Changing a nanobody at the strand edge of an acylphosphatase

A binder at this site on an acylphosphatase from Thermoprotei faces a mixed chemical problem. An exposed strand offers backbone hydrogen bonds amid charged and hydrophobic side chains, while a neighbouring helix presents a negative and a positive charge close together. Computation, rather than measurement, supplies every structure here and every judgement of whether a change raises, lowers or preserves binding.

Target: MLKGCIFISEASEKHLGRVVIRVRGIVQRVGFRYWIYKHAKKRSLAGFVKSEPDGSLLIVAEGPKKDLEYLIEVSREGPPSAVVEDIEVRWEDYKGEFQEFKIAF

Starting nanobody: DVQLVESGGGSVQAGGSLRLSCAASGKTFRIYSNGWFRQAPGKEREGVAAGRWGGGKAYYADSVKGRFTVSLDNAENTVYLQMNSLKPEDTALYYCAAMLKSNLGEQIYTLRLYWGQGTQVTVSS

Predicted structure:
Amino acid sequence: MLKGCIFISEASEKHLGRVVIRVRGIVQRVGFRYWIYKHAKKRSLAGFVKSEPDGSLLIVAEGPKKDLEYLIEVSREGPPSAVVEDIEVRWEDYKGEFQEFKIAF
Amino acid sequence: DVQLVESGGGSVQAGGSLRLSCAASGKTFRIYSNGWFRQAPGKEREGVAAGRWGGGKAYYADSVKGRFTVSLDNAENTVYLQMNSLKPEDTALYYCAAMLKSNLGEQIYTLRLYWGQGTQVTVSS
Repeated sequence: MLKGCIFISEASEKHLGRVVIRVRGIVQRVGFRYWIYKHAKKRSLAGFVKSEPDGSLLIVAEGPKKDLEYLIEVSREGPPSAVVEDIEVRWEDYKGEFQEFKIAF
Repeated sequence: DVQLVESGGGSVQAGGSLRLSCAASGKTFRIYSNGWFRQAPGKEREGVAAGRWGGGKAYYADSVKGRFTVSLDNAENTVYLQMNSLKPEDTALYYCAAMLKSNLGEQIYTLRLYWGQGTQVTVSS
């Protein structure tokens, strides 16, 4: 039976992760969501970026941990018109929840 | 509360050197990244240099490239701006800004921006 040969992905998931990022400051209406979307898509990350009612951005992303670290760095910097004052980062285990990266509304 | 404490400013002749220091107070906060800014009289504040810790490169304004160097001392939780070949146009109030990392739990942290009060650098011809 060949079913066991298909399942070798357990070791590859050790390099995958999930991150929840909250960005505060002057971060809405400055092109930040599209900035995040472009960088996440370039790294083939999956997840979303969303503006929150309190004026913050929420980013949830899954993929290779090195690419998630890159996304954290991009979120800390922000586009030229943004002022990032506070960023909260939570690492979680990979869940495989997302198929693509989207701007959520 | 967390403070950034700047030091090392002063007066120097053109061609001289100064080293600015910026230390983060508090045992639970680590410098994640830093930027140095300056403001001369009658001018807007401008970015001078920035450091990123964790494998990134330092960045410099064109007016200071080759003369200024940023560095970090992890043991002292202090960042430095080494300023060489100083010119009168470098005269300004210099500010340290830093993202300080604070761990909130096993896999959660914040990065928050703090500003120092500034230290004066005066370069005479």

Numbering runs sequentially along each chain and follows no antibody scheme. The site comprises target strand residues V84 to W91 and helix residues I72, E73 and R76. In the starting model, the binder's CDR3 loop lies along the strand, with Q107, Y109, L111 and L113 pairing backbones with target W91, V89, I87 and E85, respectively. Binder Y32, S33, R52 and M99 face the helix. All changes are in the binder, and each mutant is compared with its parent, the best design up to that point.

If we make I108->M + R112->Y + L113->R in CDR3, do we lose affinity?

Result: Yes, predicted affinity falls sharply. In the parent, I108 rests against target R90, R112 forms a salt bridge with target D86, and L113 lies against target E85. The mutant has no reliable placement on the target. Tyrosine cannot keep the salt bridge, but any of these changes could contribute.

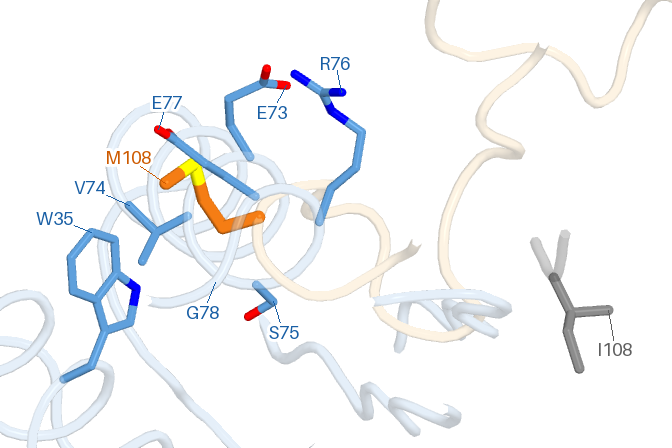
I108->M overlaid on the parent's pose, with target W35 and E73 to G78 drawn; in close-ups, old side chains are gray, new ones orange and target residues blue. The close-ups each come from a single predicted structure, whose polar contacts are dashed; a bond that most other predictions lack is treated as absent in the text.

Evaluate R52->N + Q107->Y + I108->T: better binder, worse binder, or equivalent?

Result: A better binder, as modelled. In CDR2, R52 sits near the like charge of target R76, whereas neutral N52 hydrogen-bonds to target E73. Y107 keeps the backbone bond and packing with target W91, T108 touches target E88 as well as R90, and binder Y32 gains packing against E73. Relief of repulsion is a plausible benefit, although no change is tested alone. This mutant becomes the parent.

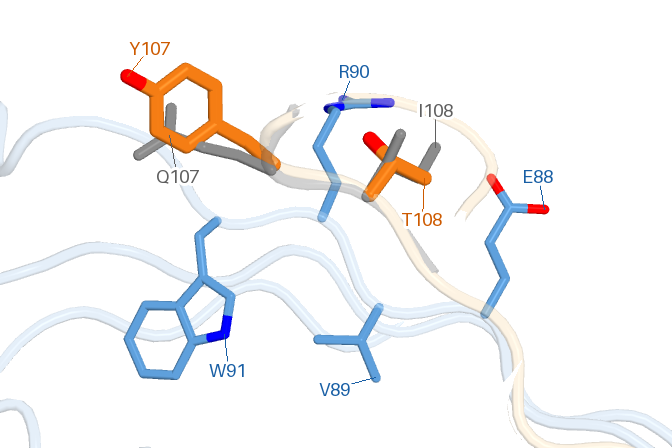
Q107->Y + I108->T beside target E88, V89, R90 and W91.

Is T28->D in CDR1 likely to strengthen binding?

Result: No, it is predicted to be about neutral. Neither threonine nor aspartate makes lasting contact with the target, so the added charge apparently has no partner. The parent keeps T28.

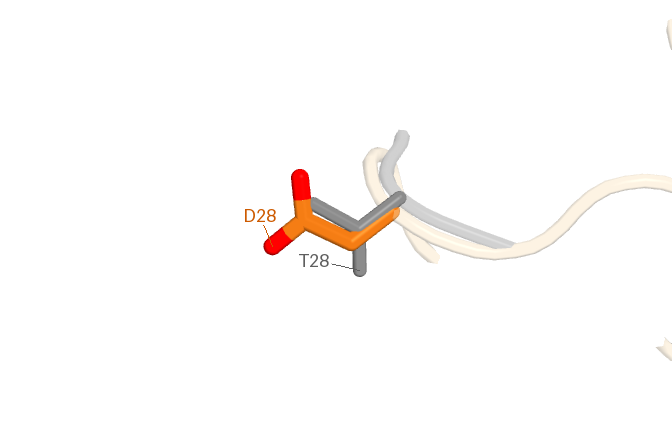
T28->D, with the parent overlaid on the mutant's pose and no target residue near enough to draw.

Comment on whether L104->N + L111->A in CDR3 favours or disfavours binding to the target.

Result: It strongly disfavours predicted binding, and the complex becomes uncertain. L104 only grazes target E88, but L111 nestles against target R76 and I87, linking helix and strand. Alanine's methyl group probably cannot fill that space, though N104 may share the blame.

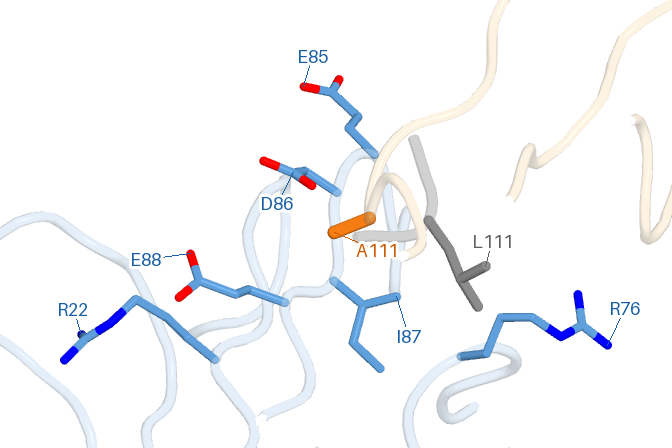
L111->A on the parent's pose, near target R76 and E85 to E88.

If we make Y107->I + T110->I + L113->Y in CDR3, do we lose affinity?

Result: Yes, a large loss is predicted. The parent's side chains lie against target W91, E88 and E85, respectively, and the mutant finds no dependable fit. Putting nonpolar isoleucine beside acidic E88 may hurt, but the effects cannot be separated.

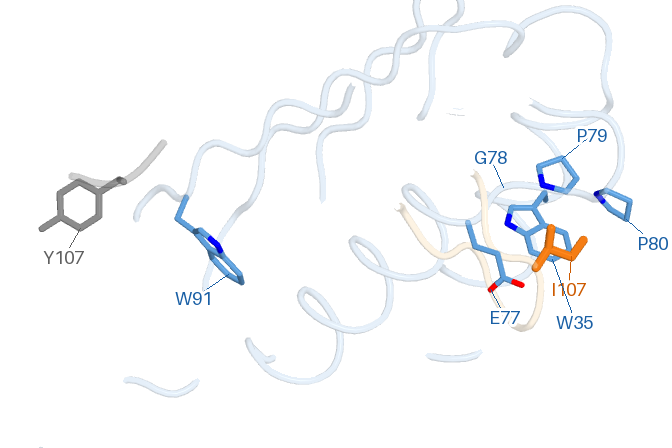
Y107->I on the parent's pose, with target W35, E77 to P80 and W91 drawn.

Evaluate R112->Y by itself: better binder, worse binder, or equivalent?

Result: A much worse binder, by prediction, with no trustworthy arrangement on the target. Arginine's flexible, positive side chain pairs with target D86, and a bulky neutral ring apparently cannot serve that carboxylate. This change alone could account for the first mutant's decline.

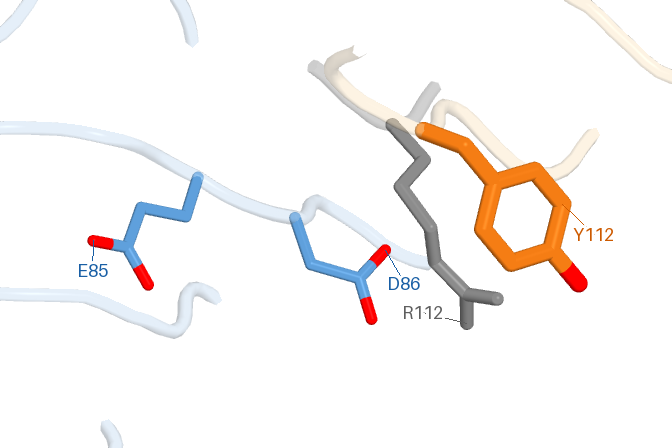
R112->Y on the parent's pose, beside target E85 and D86.

Is Y107->F + L113->H likely to strengthen binding?

Result: No, it is expected to weaken binding greatly. The changes lie at opposite ends of the paired CDR3 stretch, against target W91 and E85, and the mutant cannot be placed with confidence. Phenylalanine loses only a hydroxyl, while histidine replaces leucine with a polar ring. The latter is more drastic, but the cause remains open.

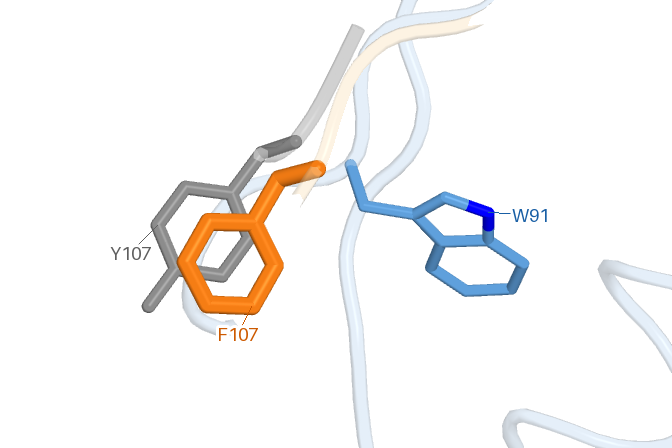
Y107->F beside target W91.

Comment on whether L113->I favours or disfavours binding.

Result: It disfavours binding in the model. Isoleucine retains both the backbone bond and the packing with target E85, yet the binder shifts position. Branching closer to the backbone may fit less well, even at equal size and similar hydrophobicity.

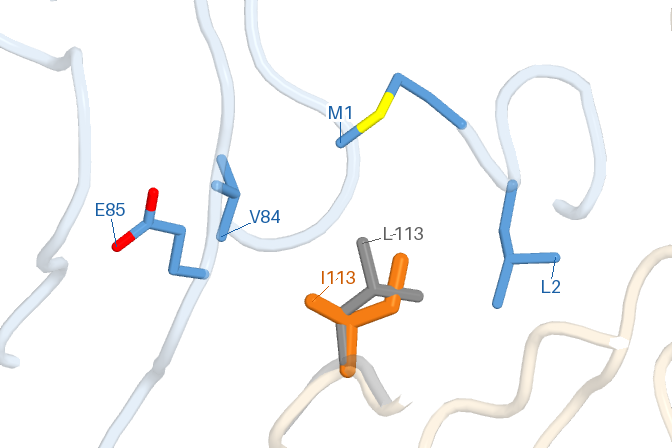
L113->I, with the parent overlaid on the mutant's pose, near target M1, L2, V84 and E85.

If we make Y109->W + L111->G in CDR3, do we lose affinity?

Result: Yes, computed affinity drops steeply, and no convincing complex emerges. Y109 normally covers target V89, and L111 contacts target R76 and I87. Tryptophan may crowd its site, while glycine removes a packing side chain and loosens the backbone. Either could disrupt strand pairing.

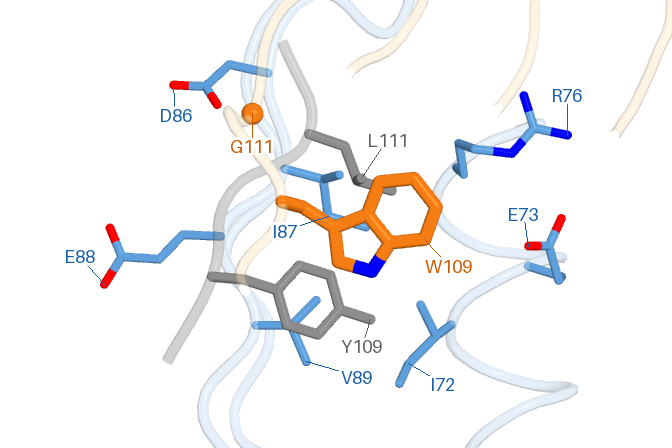
Y109->W + L111->G on the parent's pose, near target I72, R76, I87 and V89.

Evaluate Y32->F + Y109->V: better binder, worse binder, or equivalent?

Result: A far worse predicted binder, whose position on the target is unresolved. In CDR1, phenylalanine lacks the hydroxyl that lets Y32 hydrogen-bond to target E73. Valine suits strands but offers target V89 much less surface than tyrosine does. This mutant cannot tell us which loss matters more.

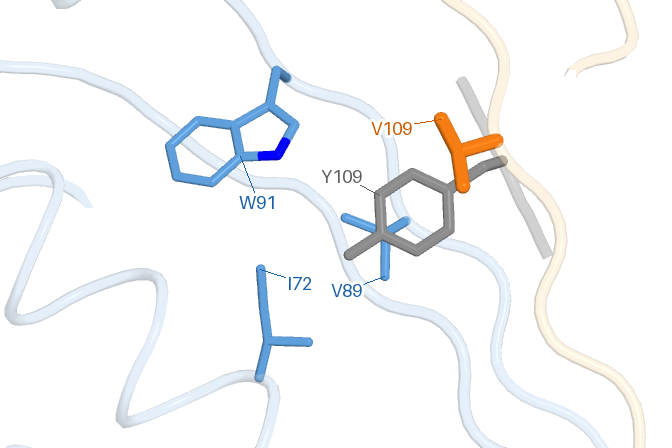
Y109->V on the parent's pose, near target I72, V89 and W91.

Is L113->Y by itself likely to strengthen binding?

Result: No, the prediction is that it weakens binding. The backbone bond to target E85 survives, but the packing there disappears, and binder R112's new packing against target D86 does not compensate. Since isoleucine also does worse, this position seems to prefer leucine's particular shape.

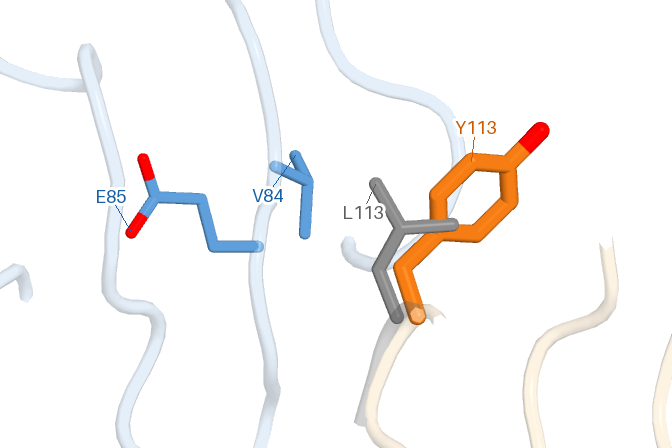
L113->Y beside target V84 and E85.

Comment on whether Y32->E + Y107->K + Y109->M favours or disfavours binding.

Result: It heavily disfavours modelled binding, leaving no well-defined interface. The parent's tyrosines meet target E73 and R76, W91, and V89, respectively. Glutamate could repel E73, and flexible lysine and methionine lack flat packing faces, but none is singled out.

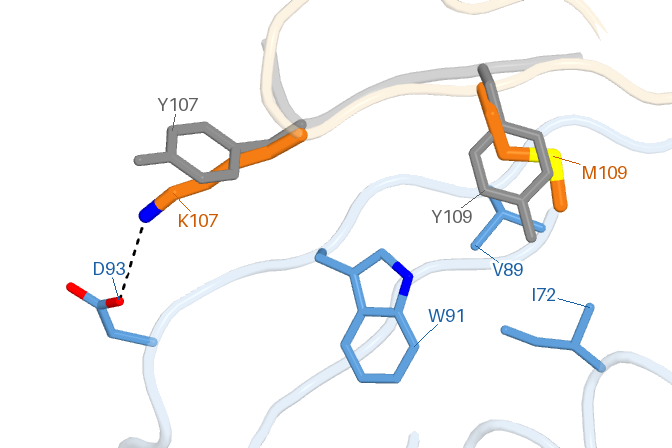
Y109->M + Y107->K near target I72, V89, W91 and D93.

If we make Y32->F + Y107->N + R112->H, do we lose affinity?

Result: No, predicted affinity is roughly kept. F32 loses contact with target E73 but still leans on R76. N107 retains the backbone bond and packing with target W91, and H112 replaces the salt bridge to target D86 with a hydrogen bond. Position 112 may therefore need a well-placed donor more than a full charge. Tolerance of F32 here also points to Y109->V as the likelier cause of that earlier pair's loss. With no gain, the parent stays.

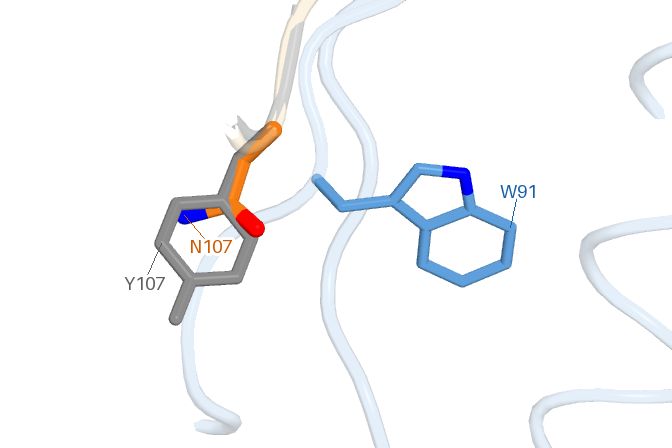
Y107->N beside target W91.

Evaluate Y107->F + T108->P + T110->L in CDR3: better binder, worse binder, or equivalent?

Result: Much worse, as computed, with no credible docking. Y107 lies against target W91, T108 against E88 and R90, and T110 against E88. Proline could distort the paired strand, and leucine puts a nonpolar group beside a carboxylate. Their separate costs, and that of phenylalanine, are unknown.

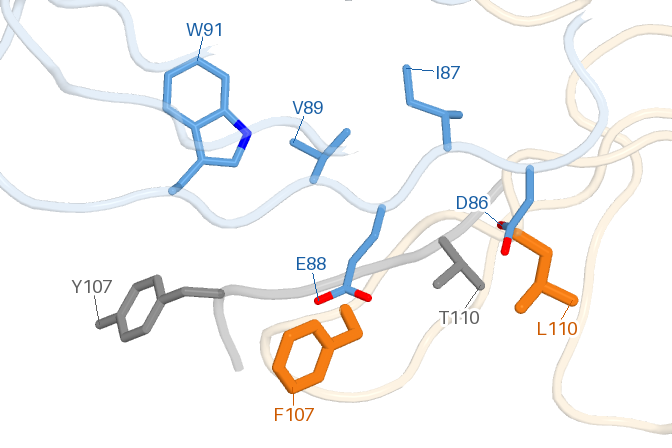
T110->L + Y107->F on the parent's pose, beside target D86 to V89 and W91.

Is Y109->R likely to strengthen binding?

Result: No, it is predicted to weaken binding severely, and the placement becomes unreliable. Tyrosine lays its ring against hydrophobic target V89, where a charged arginine is probably costly to bury. This change stands alone, so it ties the loss directly to position 109.

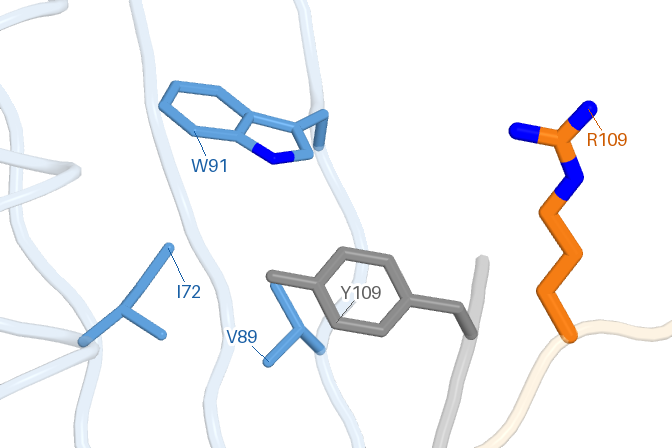
Y109->R on the parent's pose, near target I72, V89 and W91.

Comment on whether G54->N + A58->T in CDR2 favours or disfavours binding.

Result: It favours predicted binding. Neither original residue holds a contact with the target. N54 now brushes target E73, while T58 stays out of contact. An amide suits a neighbouring carboxylate, but so faint a contact does not fully explain the gain. Both changes pass into the new parent.

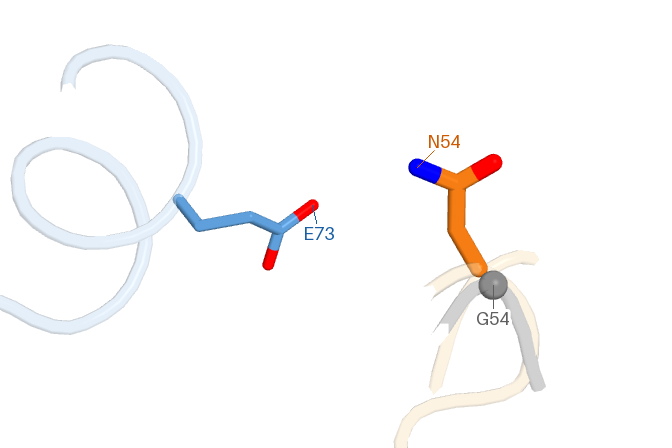
G54->N beside target E73.

If we make N52->T in CDR2, do we lose affinity?

Result: Yes, modelled affinity falls. Asparagine hydrogen-bonds to target E73, whereas threonine loses that bond and only skims target R76. Its shorter side chain probably cannot reach the carboxylate, so N52 stays.

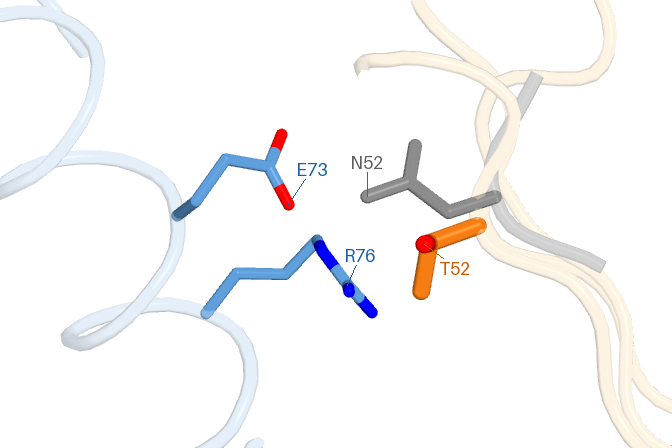
N52->T near target E73 and R76.

Evaluate S33->V + R112->I + L113->G: better binder, worse binder, or equivalent?

Result: A far worse binder is predicted, with no settled fit. Valine cannot reproduce the hydrogen bond from CDR1's S33 to target R76, isoleucine cannot pair with target D86, and glycine has no side chain to lay against target E85. Each may contribute.

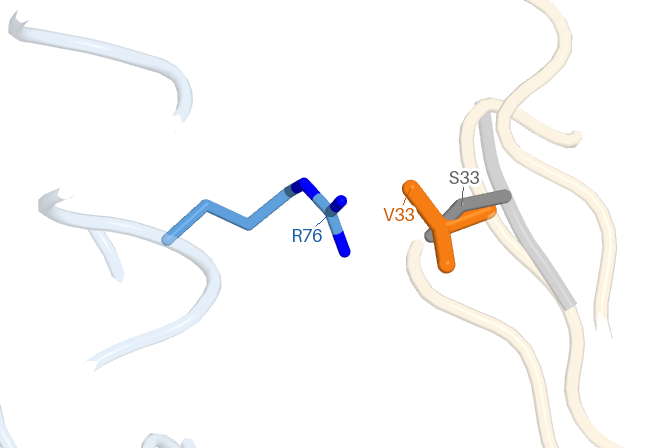
S33->V on the parent's pose, beside target R76.

Is G55->T in CDR2 likely to strengthen binding?

Result: Yes, the model suggests so. Glycine makes no persistent contact, whereas threonine packs against target E73. A small polar side chain seems to add surface while suiting the charged surroundings. The change is kept.

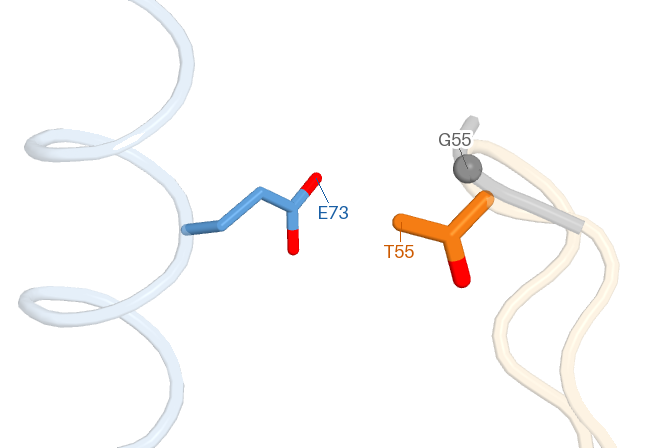
G55->T beside target E73.

That mutant is the best design overall. It carries R52->N + G54->N + G55->T + A58->T + Q107->Y + I108->T and is predicted to bind far better than the starting nanobody. In its confidently modelled interface, N54 now joins Y32 and N52 in hydrogen-bonding to target E73.

Final nanobody: DVQLVESGGGSVQAGGSLRLSCAASGKTFRIYSNGWFRQAPGKEREGVAAGNWNTGKTYYADSVKGRFTVSLDNAENTVYLQMNSLKPEDTALYYCAAMLKSNLGEYTYTLRLYWGQGTQVTVSS

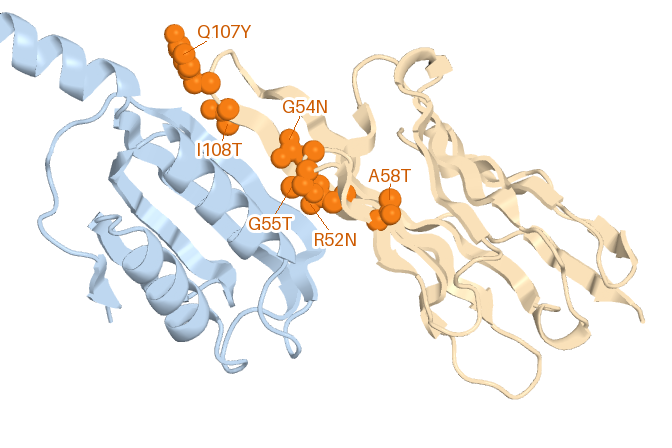
The final complex, with the target pale blue, the binder pale orange and side chains that differ from the start shown as orange spheres.

For this target, the predictions favour a CDR3 that keeps its backbone paired with target E85, I87, V89 and W91. They favour binder Y109 against V89, leucine at 113 against E85, and arginine at 112 for D86, where histidine may also serve. L111, against target R76 and I87, and T110, against E88, appear worth keeping, though neither is changed alone. Position 107 accommodates tyrosine, glutamine or asparagine in suitable combinations.

At the helix, the predictions favour neutral polar side chains around target E73, with asparagine at binder positions 52 and 54 and threonine at 55, while Y32, S33 and M99 meet target R76. They argue against arginine at 109, tyrosine at 112, isoleucine or tyrosine at 113 and threonine at 52. Less directly, they discourage shrinking L111, putting proline in the paired strand or placing a positive charge beside target R76.